A surface that sets glutamates directly beside hydrocarbon side chains poses a mixed problem: a binder must cover the nonpolar patches without stripping the charges of water and leaving them unpartnered. Such a site occurs on the target here, a HigA family addiction module antidote protein from the Terrabacteria group, and the binder is a nanobody. All structures and binding outcomes in this account are computed predictions rather than measurements.

Target sequence: MSTERRLSPIHPGKILNEEFLVPMQVSQYRLAKEMGVDATRIHSIVKGKRAITAETALLLGRFFGNSPGFWMGLQSQYDLEVAQDRLSESYPIGTETDRSGWVQAG

Starting nanobody: QVQLVQSGGGLVQAGGSLRLSCAASVRLSYVYYAGWYRQAPGKQRELVADIYRSGRTNYADSGKGRFTISRDNAKNTVYLQMNRLKPEDTAVYYCHAIVYVGKVSSAWGQGTQVTVSS

Folding the sequences together gives this model.
């Protein structure tokens, strides 16, 4: 009987900070100002406490010059991985597969 | 569909070194995040080190000062150099990547066993 194995899903805020803000020397305050949103919203996203919504994805895409689909994709992948970990916790050991065998094809 | 192929594991005596490799099926310019994780028997999978496309890196305390993550864009490969290995570094090591090629996807490598004998 193995213990539950947990993924460490990468929140899109980590990508925003480590790939965009820090290397480009853009502060969270400046980003928020340019996006027309409250600075605490950007802070919460960077800390992994708040999701990137479609509206936020559009604003980020405009500021950074990349696709809003990039930001939505990061959020969607994160949400899927979090849910997958939660569902793996719901299927304890025995005859069940680990989280990698969660989905069965017919 | 992105694939990650690992190599470089094996058995080594304490104090020794190993370099793990993770070759991506796409150019690393599409790889926005790569991380090395490990899982020992009976323990949860844990992050060891990660690297962003920007070059920024982070290290878990367990390997800080002994492990180095790097990217080689010419070889489409992410490396984990592990020095001064200890028996407690024994685990299966996995690479993980987040990729954007028209859409976001992620992948895990197949895993490679690292065994450090005393």
């Amino acid at each position: 009987m193995s213990t539950e194995r947990r993924l460490s899903p990468i929140h899109p805020g980590k990508i925003l900070n480590e790939e965009f803000l820090v290397p480009m020397q853009v502060s969270q305050y400046r980003l928020a100002k340019e996006m027309g949103v409250d600075a605490t919203r950007i802070h919460s996203i960077v800390k992994g406490k708040r999701a990137i919504t479609a509206e936020t994805a559009l604003l980020l895409g405009r500021f950074f010059g990349n696709s809003p689909g990039f930001w939505m994709g990061l959020q969607s992948q994160y949400d899927l991985e979090v849910a997958q970990d939660r569902l793996s916790e719901s299927y304890p050991i025995g005859t069940e597969t680990d989280r990698s065998g969660w989905v069965q094809a017919g | 569909q992105v694939q990650l192929v690992q190599s470089g594991g094996g058995l080594v005596q304490a104090g020794g070194s190993l370099r793990l490799s993770c070759a991506a099926s796409v150019r690393l310019s599409y790889v926005y995040y790569a991380g090395w994780y490990r899982q020992a028997p009976g323990k949860q999978r844990e992050l060891v080190a990660d690297i962003y496309r920007s070059g920024r890196t982070n290290y878990a305390d367990s390997g800080k000062g002994r492990f180095t993550i790097s990217r080689d864009n010419a070889k489409n490969t992410v490396y984990l150099q592990m020095n001064r290995l200890k028996p407690e570094d024994t685990a299966v090591y996995y690479c993980h990547a987040i990729v954007y090629v028209g859409k976001v996807s992620s992948a895990w490598g197949q895993g490679t066993q690292v065994t450090v004998s005393s």

Residues are numbered sequentially along each chain, not by an antibody scheme. Every substitution is made in the incumbent, the best nanobody so far, and the mutant is compared with it.

## Valine at position 52

With p.Tyr52Val, the binder is expected to bind less tightly. Its CDR2 tyrosine lies against target Ile15 and Glu18, whereas the valine mutant cannot be placed reliably. A short, branched side chain probably cannot cover the surface that the ring does.

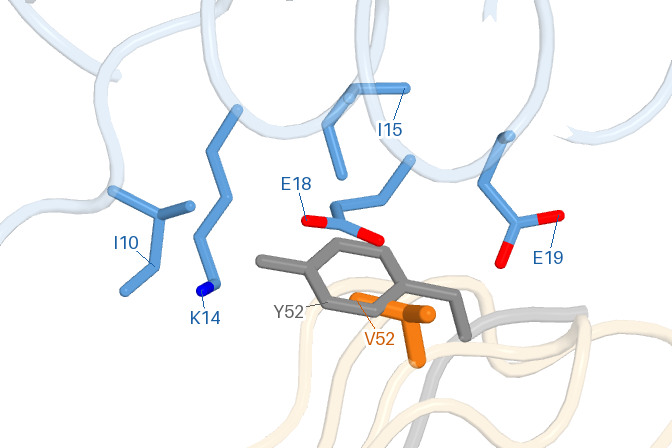
The p.Tyr52Val substitution, old side chain in gray and new in orange, with target Ile10, Lys14, Ile15, Glu18 and Glu19 in blue. Here and below, any dashes link polar atoms that lie close in one sampled model; the discussion ignores those that don't recur across predictions.

## Asparagine at position 33

Binding is next examined for p.Tyr33Asn, and the predicted result is a gain over the incumbent. This CDR1 position touches target Ile10 before and after, so the contacts do not explain the gain, though they suggest that a ring is unnecessary here. The mutant becomes the incumbent.

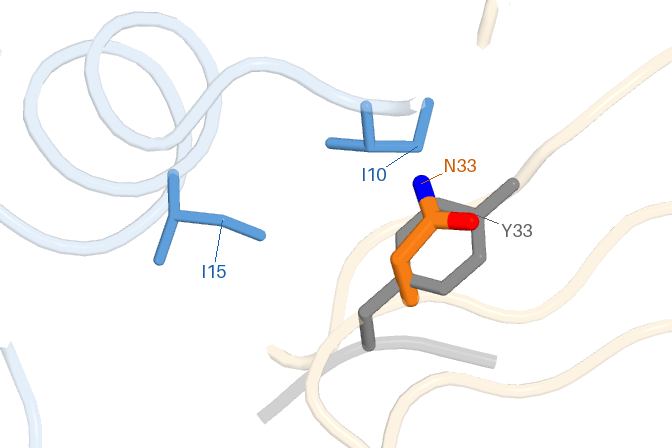
The p.Tyr33Asn substitution with target Ile10 and Ile15.

## Proline at position 54

Think of p.Ser54Pro as a large downgrade to predicted binding. Binder Ser54, in CDR2, hydrogen-bonds to the backbone of target Glu18, bonds through its own backbone to Glu19, and rests against Glu19 and Pro23. The mutant adopts a different pose in which proline makes no lasting contact. Losing the hydroxyl and constraining the loop may both contribute.

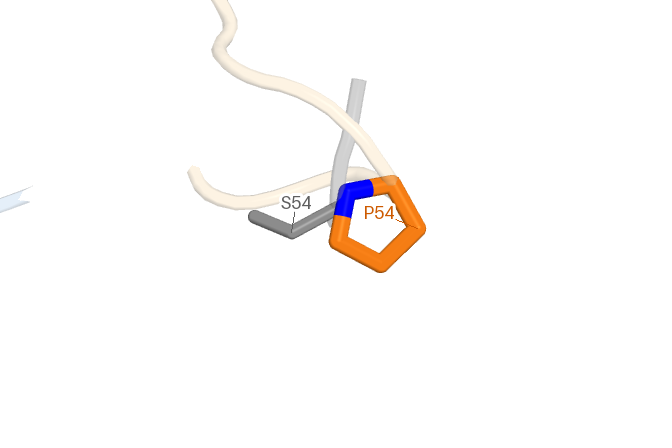
The p.Ser54Pro substitution, with the old binder laid onto the new pose and no target residue close enough to draw.

## Isoleucine at position 104

With p.Val104Ile, the binder is expected to bind far less tightly. Its CDR3 valine nestles against target Phe70, Gly73 and Leu74, but the mutant has no dependable binding geometry. Glycine lets a partner approach a helix closely, so even one extra carbon may be too much.

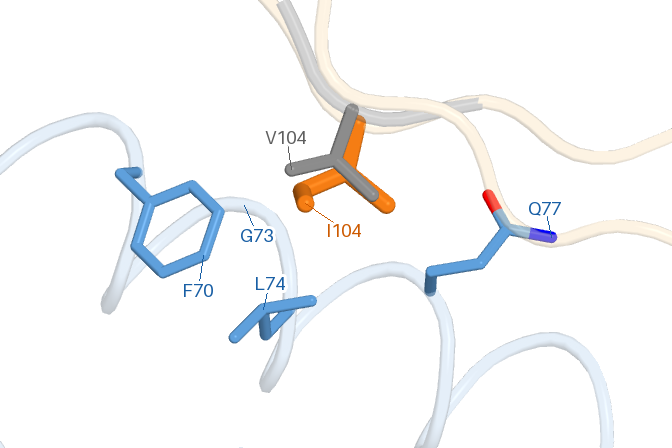
The p.Val104Ile mutant laid onto the earlier pose, with target Phe70, Gly73, Leu74 and Gln77.

## Arginine at position 106

For p.Ser106Arg, the predicted result is a heavy loss relative to the incumbent. Binder Ser106, in CDR3, hydrogen-bonds to target Gln77 and Glu81. Arginine could in principle pair with that glutamate, yet no credible complex emerges, perhaps because it is too long for a space that suits a hydroxyl.

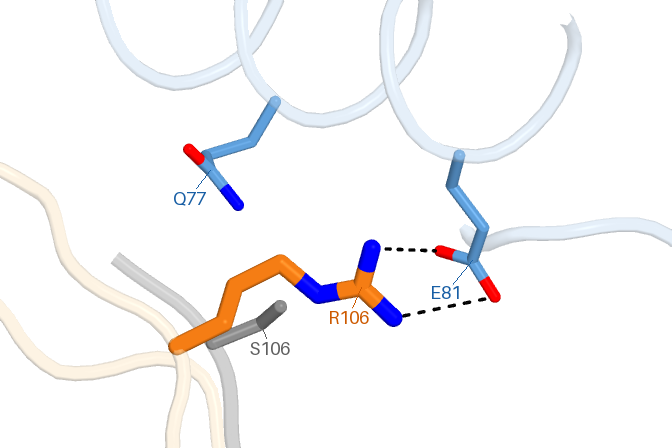
The p.Ser106Arg substitution with target Gln77 and Glu81.

## Phenylalanine at position 32

Think of p.Tyr32Phe as a severe setback for predicted binding. In the incumbent, this CDR1 tyrosine meets target Ile15, Glu19 and Phe70; the mutant's placement is uncertain. Only the hydroxyl is removed, which suggests that a polar group matters beside the glutamate, although the tyrosine shows no hydrogen bond to it.

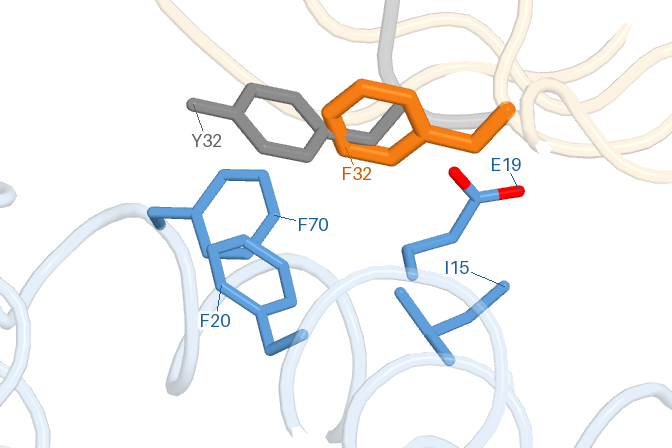
The p.Tyr32Phe substitution with target Ile15, Glu19, Phe20 and Phe70.

## Asparagine at position 54

With p.Ser54Asn, binding is expected to be much weaker. Serine's hydrogen bonds to target Glu18 and Glu19 give way to a complex that cannot be modelled with confidence. Asparagine can also donate hydrogen bonds, so polarity alone seems insufficient without serine's short reach.

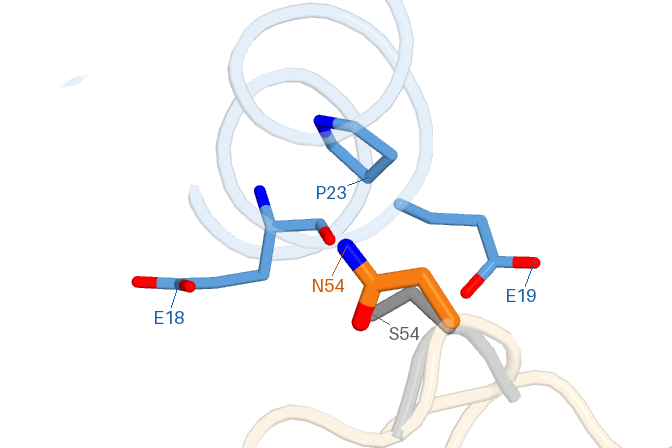
The p.Ser54Asn mutant laid onto the earlier pose, with target Glu18, Glu19 and Pro23.

## Tryptophan at position 54

The p.Ser54Trp mutant is predicted to fall far below the incumbent. A bulky indole replaces the serine tucked against target Glu18, Glu19 and Pro23, and no reliable pose remains. Together with proline and asparagine, this points to a need for a small hydrogen-bonding side chain.

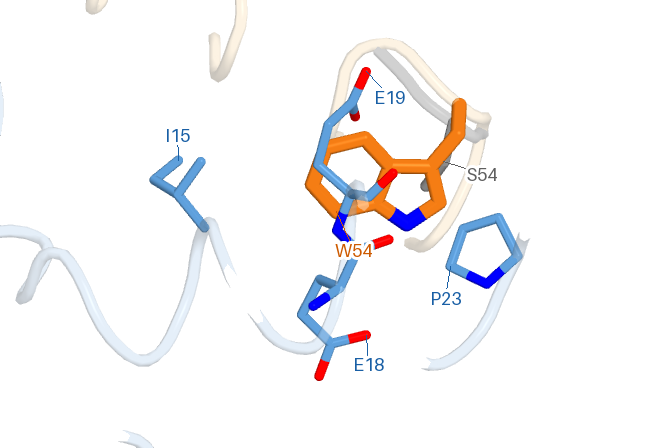
The p.Ser54Trp mutant laid onto the earlier pose, with target Ile15, Glu18, Glu19 and Pro23.

## Methionine at position 32

Think of p.Tyr32Met as a major downgrade to modelled binding. Where tyrosine spans target Ile15, Glu19 and Phe70, methionine leaves the binder without a well-defined placement. Like phenylalanine, it offers the carboxylate no good hydrogen-bond donor, a plausible shared cause.

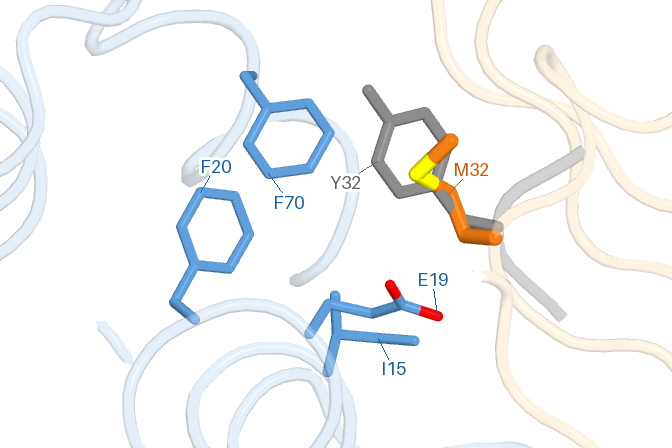
The p.Tyr32Met substitution with target Ile15, Glu19, Phe20 and Phe70.

## Phenylalanine at position 52

With p.Tyr52Phe, the binder is expected to bind more tightly. Both rings lie against target Lys14, Ile15 and Glu18, but the pose shifts and binder Asp50 gains a salt bridge to target Lys14. Read alongside the valine mutant, this suggests that the ring supplies the useful contact, while dropping the hydroxyl may let the charges approach. The new incumbent carries Asn33 and Phe52.

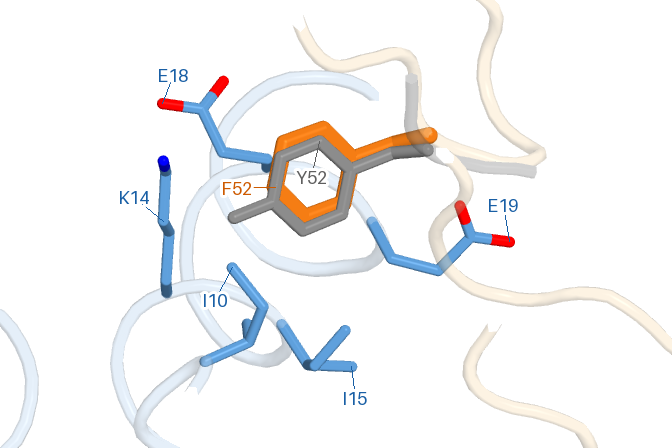
The p.Tyr52Phe substitution with target Ile10, Lys14, Ile15, Glu18 and Glu19.

## Asparagine at position 106

When binding is examined for p.Ser106Asn, the predicted result is a large loss. Asparagine touches target Gln77 and Glu81 and keeps the hydrogen bond to Glu81, but serine's bond to Gln77 disappears. The longer amide seems unable to satisfy both partners at once.

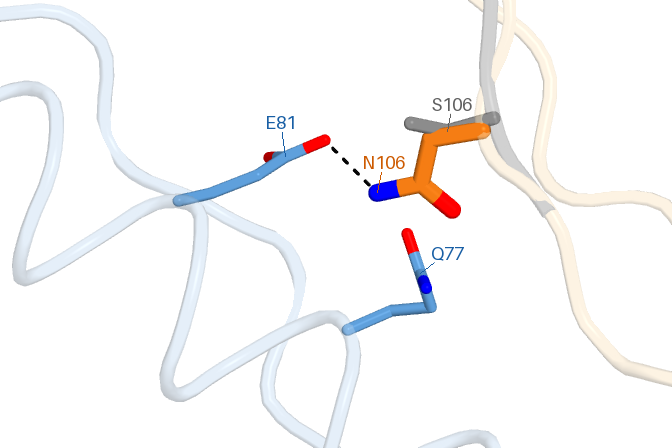
The p.Ser106Asn substitution with target Gln77 and Glu81.

## Histidine at position 98

Think of p.Ile98His as a steep downgrade to predicted binding. Histidine keeps this CDR3 position's contact with target Ile10 and adds a hydrogen bond to Glu81, but the pose shifts. Binder Tyr32 trades target Glu19 and Phe70 for Ile15 and Leu74, binder Phe52 reaches target Ile10, and binder Asp50 loses its salt bridge to Lys14. The new bond apparently cannot repay this rearrangement.

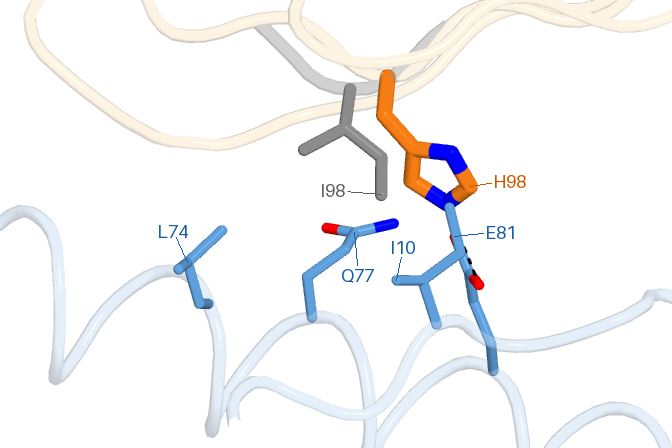
The p.Ile98His substitution with target Ile10, Leu74, Gln77 and Glu81.

## Arginine at position 100

With p.Tyr100Arg, the binder is expected to bind far more weakly. Its CDR3 tyrosine leans on target Phe70, and the mutant finds no trustworthy pose. A flexible, charged chain is probably a poor replacement for a ring against this aromatic surface.

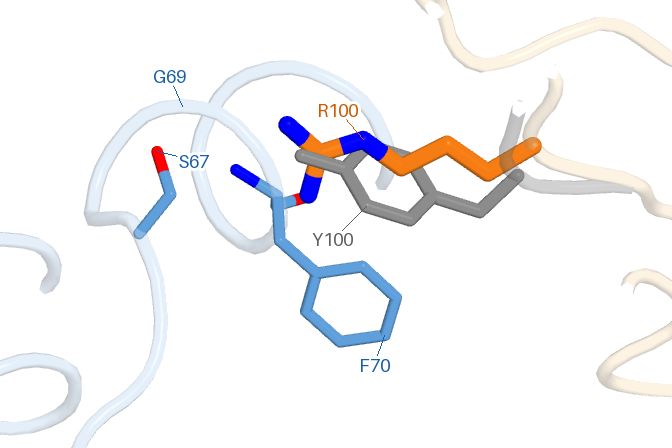
The p.Tyr100Arg mutant laid onto the earlier pose, with target Ser67, Gly69 and Phe70.

## Isoleucine at position 104, alongside Phe52

Examined in the present incumbent, p.Val104Ile gives a large predicted loss. Valine here touches target Gly73, Leu74 and Gln77; isoleucine keeps these and adds Phe70, but the pose shifts. The same outcome in both backgrounds suggests that the extra bulk displaces the binder instead of filling a gap.

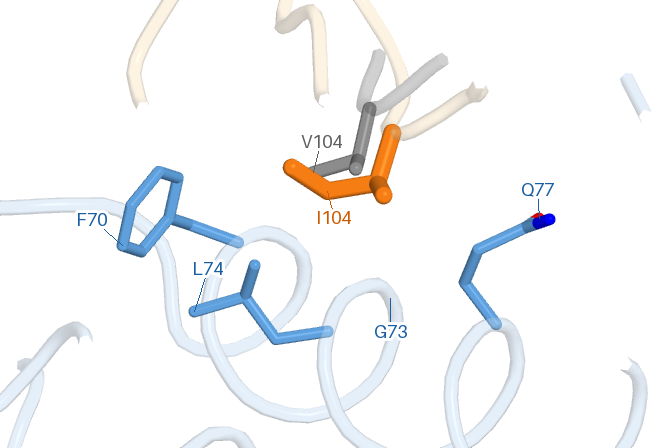
The p.Val104Ile substitution with target Phe70, Gly73, Leu74 and Gln77.

## Aspartate at position 106

Think of p.Ser106Asp as a sharp downgrade to computed binding. Serine's bonds to target Gln77 and Glu81 vanish, and in a different pose aspartate only grazes target Gly65. Repulsion from Glu81 is plausible, but the arginine and asparagine results suggest that size and geometry matter whatever the charge.

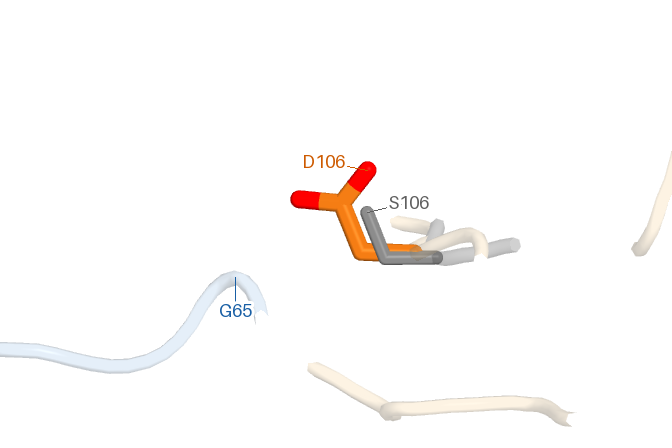
The p.Ser106Asp substitution near target Gly65, with the old binder laid onto the new pose.

## Histidine at position 32

With p.Tyr32His, the binder is expected to bind more tightly. Histidine keeps tyrosine's contacts with target Glu19 and Phe70 and adds a hydrogen bond to Glu19. Meanwhile, binder Arg53 and Ser54 lose their backbone bonds to that glutamate, and Ser54 no longer rests against it. A polar ring seems to serve both the acidic and the aromatic neighbour, as phenylalanine and methionine cannot. This mutant becomes the incumbent.

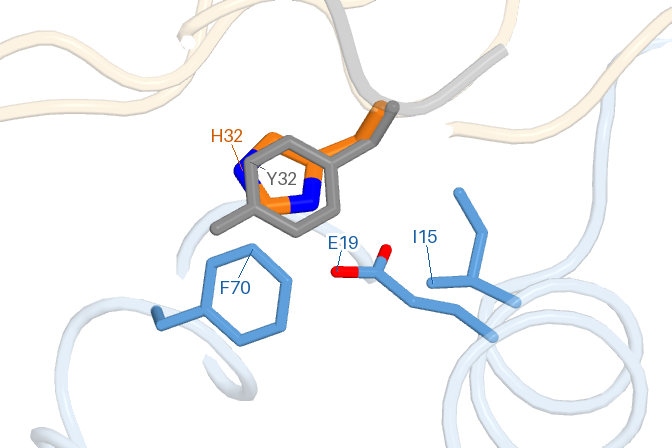
The p.Tyr32His substitution with target Ile15, Glu19 and Phe70.

## The resulting nanobody

The best design overall combines p.Tyr32His, p.Tyr33Asn and p.Tyr52Phe. It is predicted to bind far better than the starting nanobody, through a confidently modelled interface.

Final sequence: QVQLVQSGGGLVQAGGSLRLSCAASVRLSYVHNAGWYRQAPGKQRELVADIFRSGRTNYADSGKGRFTISRDNAKNTVYLQMNRLKPEDTAVYYCHAIVYVGKVSSAWGQGTQVTVSS

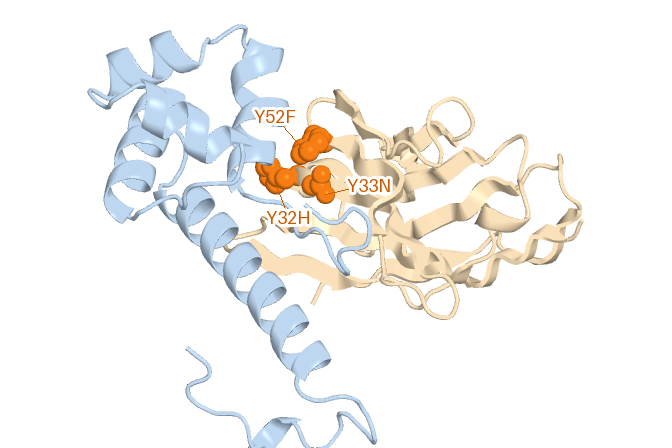
The whole final complex, target in pale blue and binder in pale orange, with side chains that differ from the start as orange spheres.

## What this target wants

Along the target's Lys14 to Pro23 stretch, the predictions favor a polar ring at binder position 32, a nonpolar aromatic ring at 52, and serine at 54 to bond with the target backbone. Around these, binder Asp50, Arg53 and Arg56 form salt bridges with target Lys14, Glu18 and Glu19, the arginines pairing with Glu19 and Glu18 respectively, though none of the three was varied.

Elsewhere, they favor binder Asn33 and Ile98 against target Ile10, Tyr100 against Phe70, compact Val104 against Gly73 and Leu74, and Ser106 bridging Gln77 and Glu81.

The predictions argue against larger side chains at binder positions 54, 104 and 106, nonpolar ones at 32, and giving up the rings at 52 and 100. They also warn against adding a local contact at the expense of the pose that supports the rest.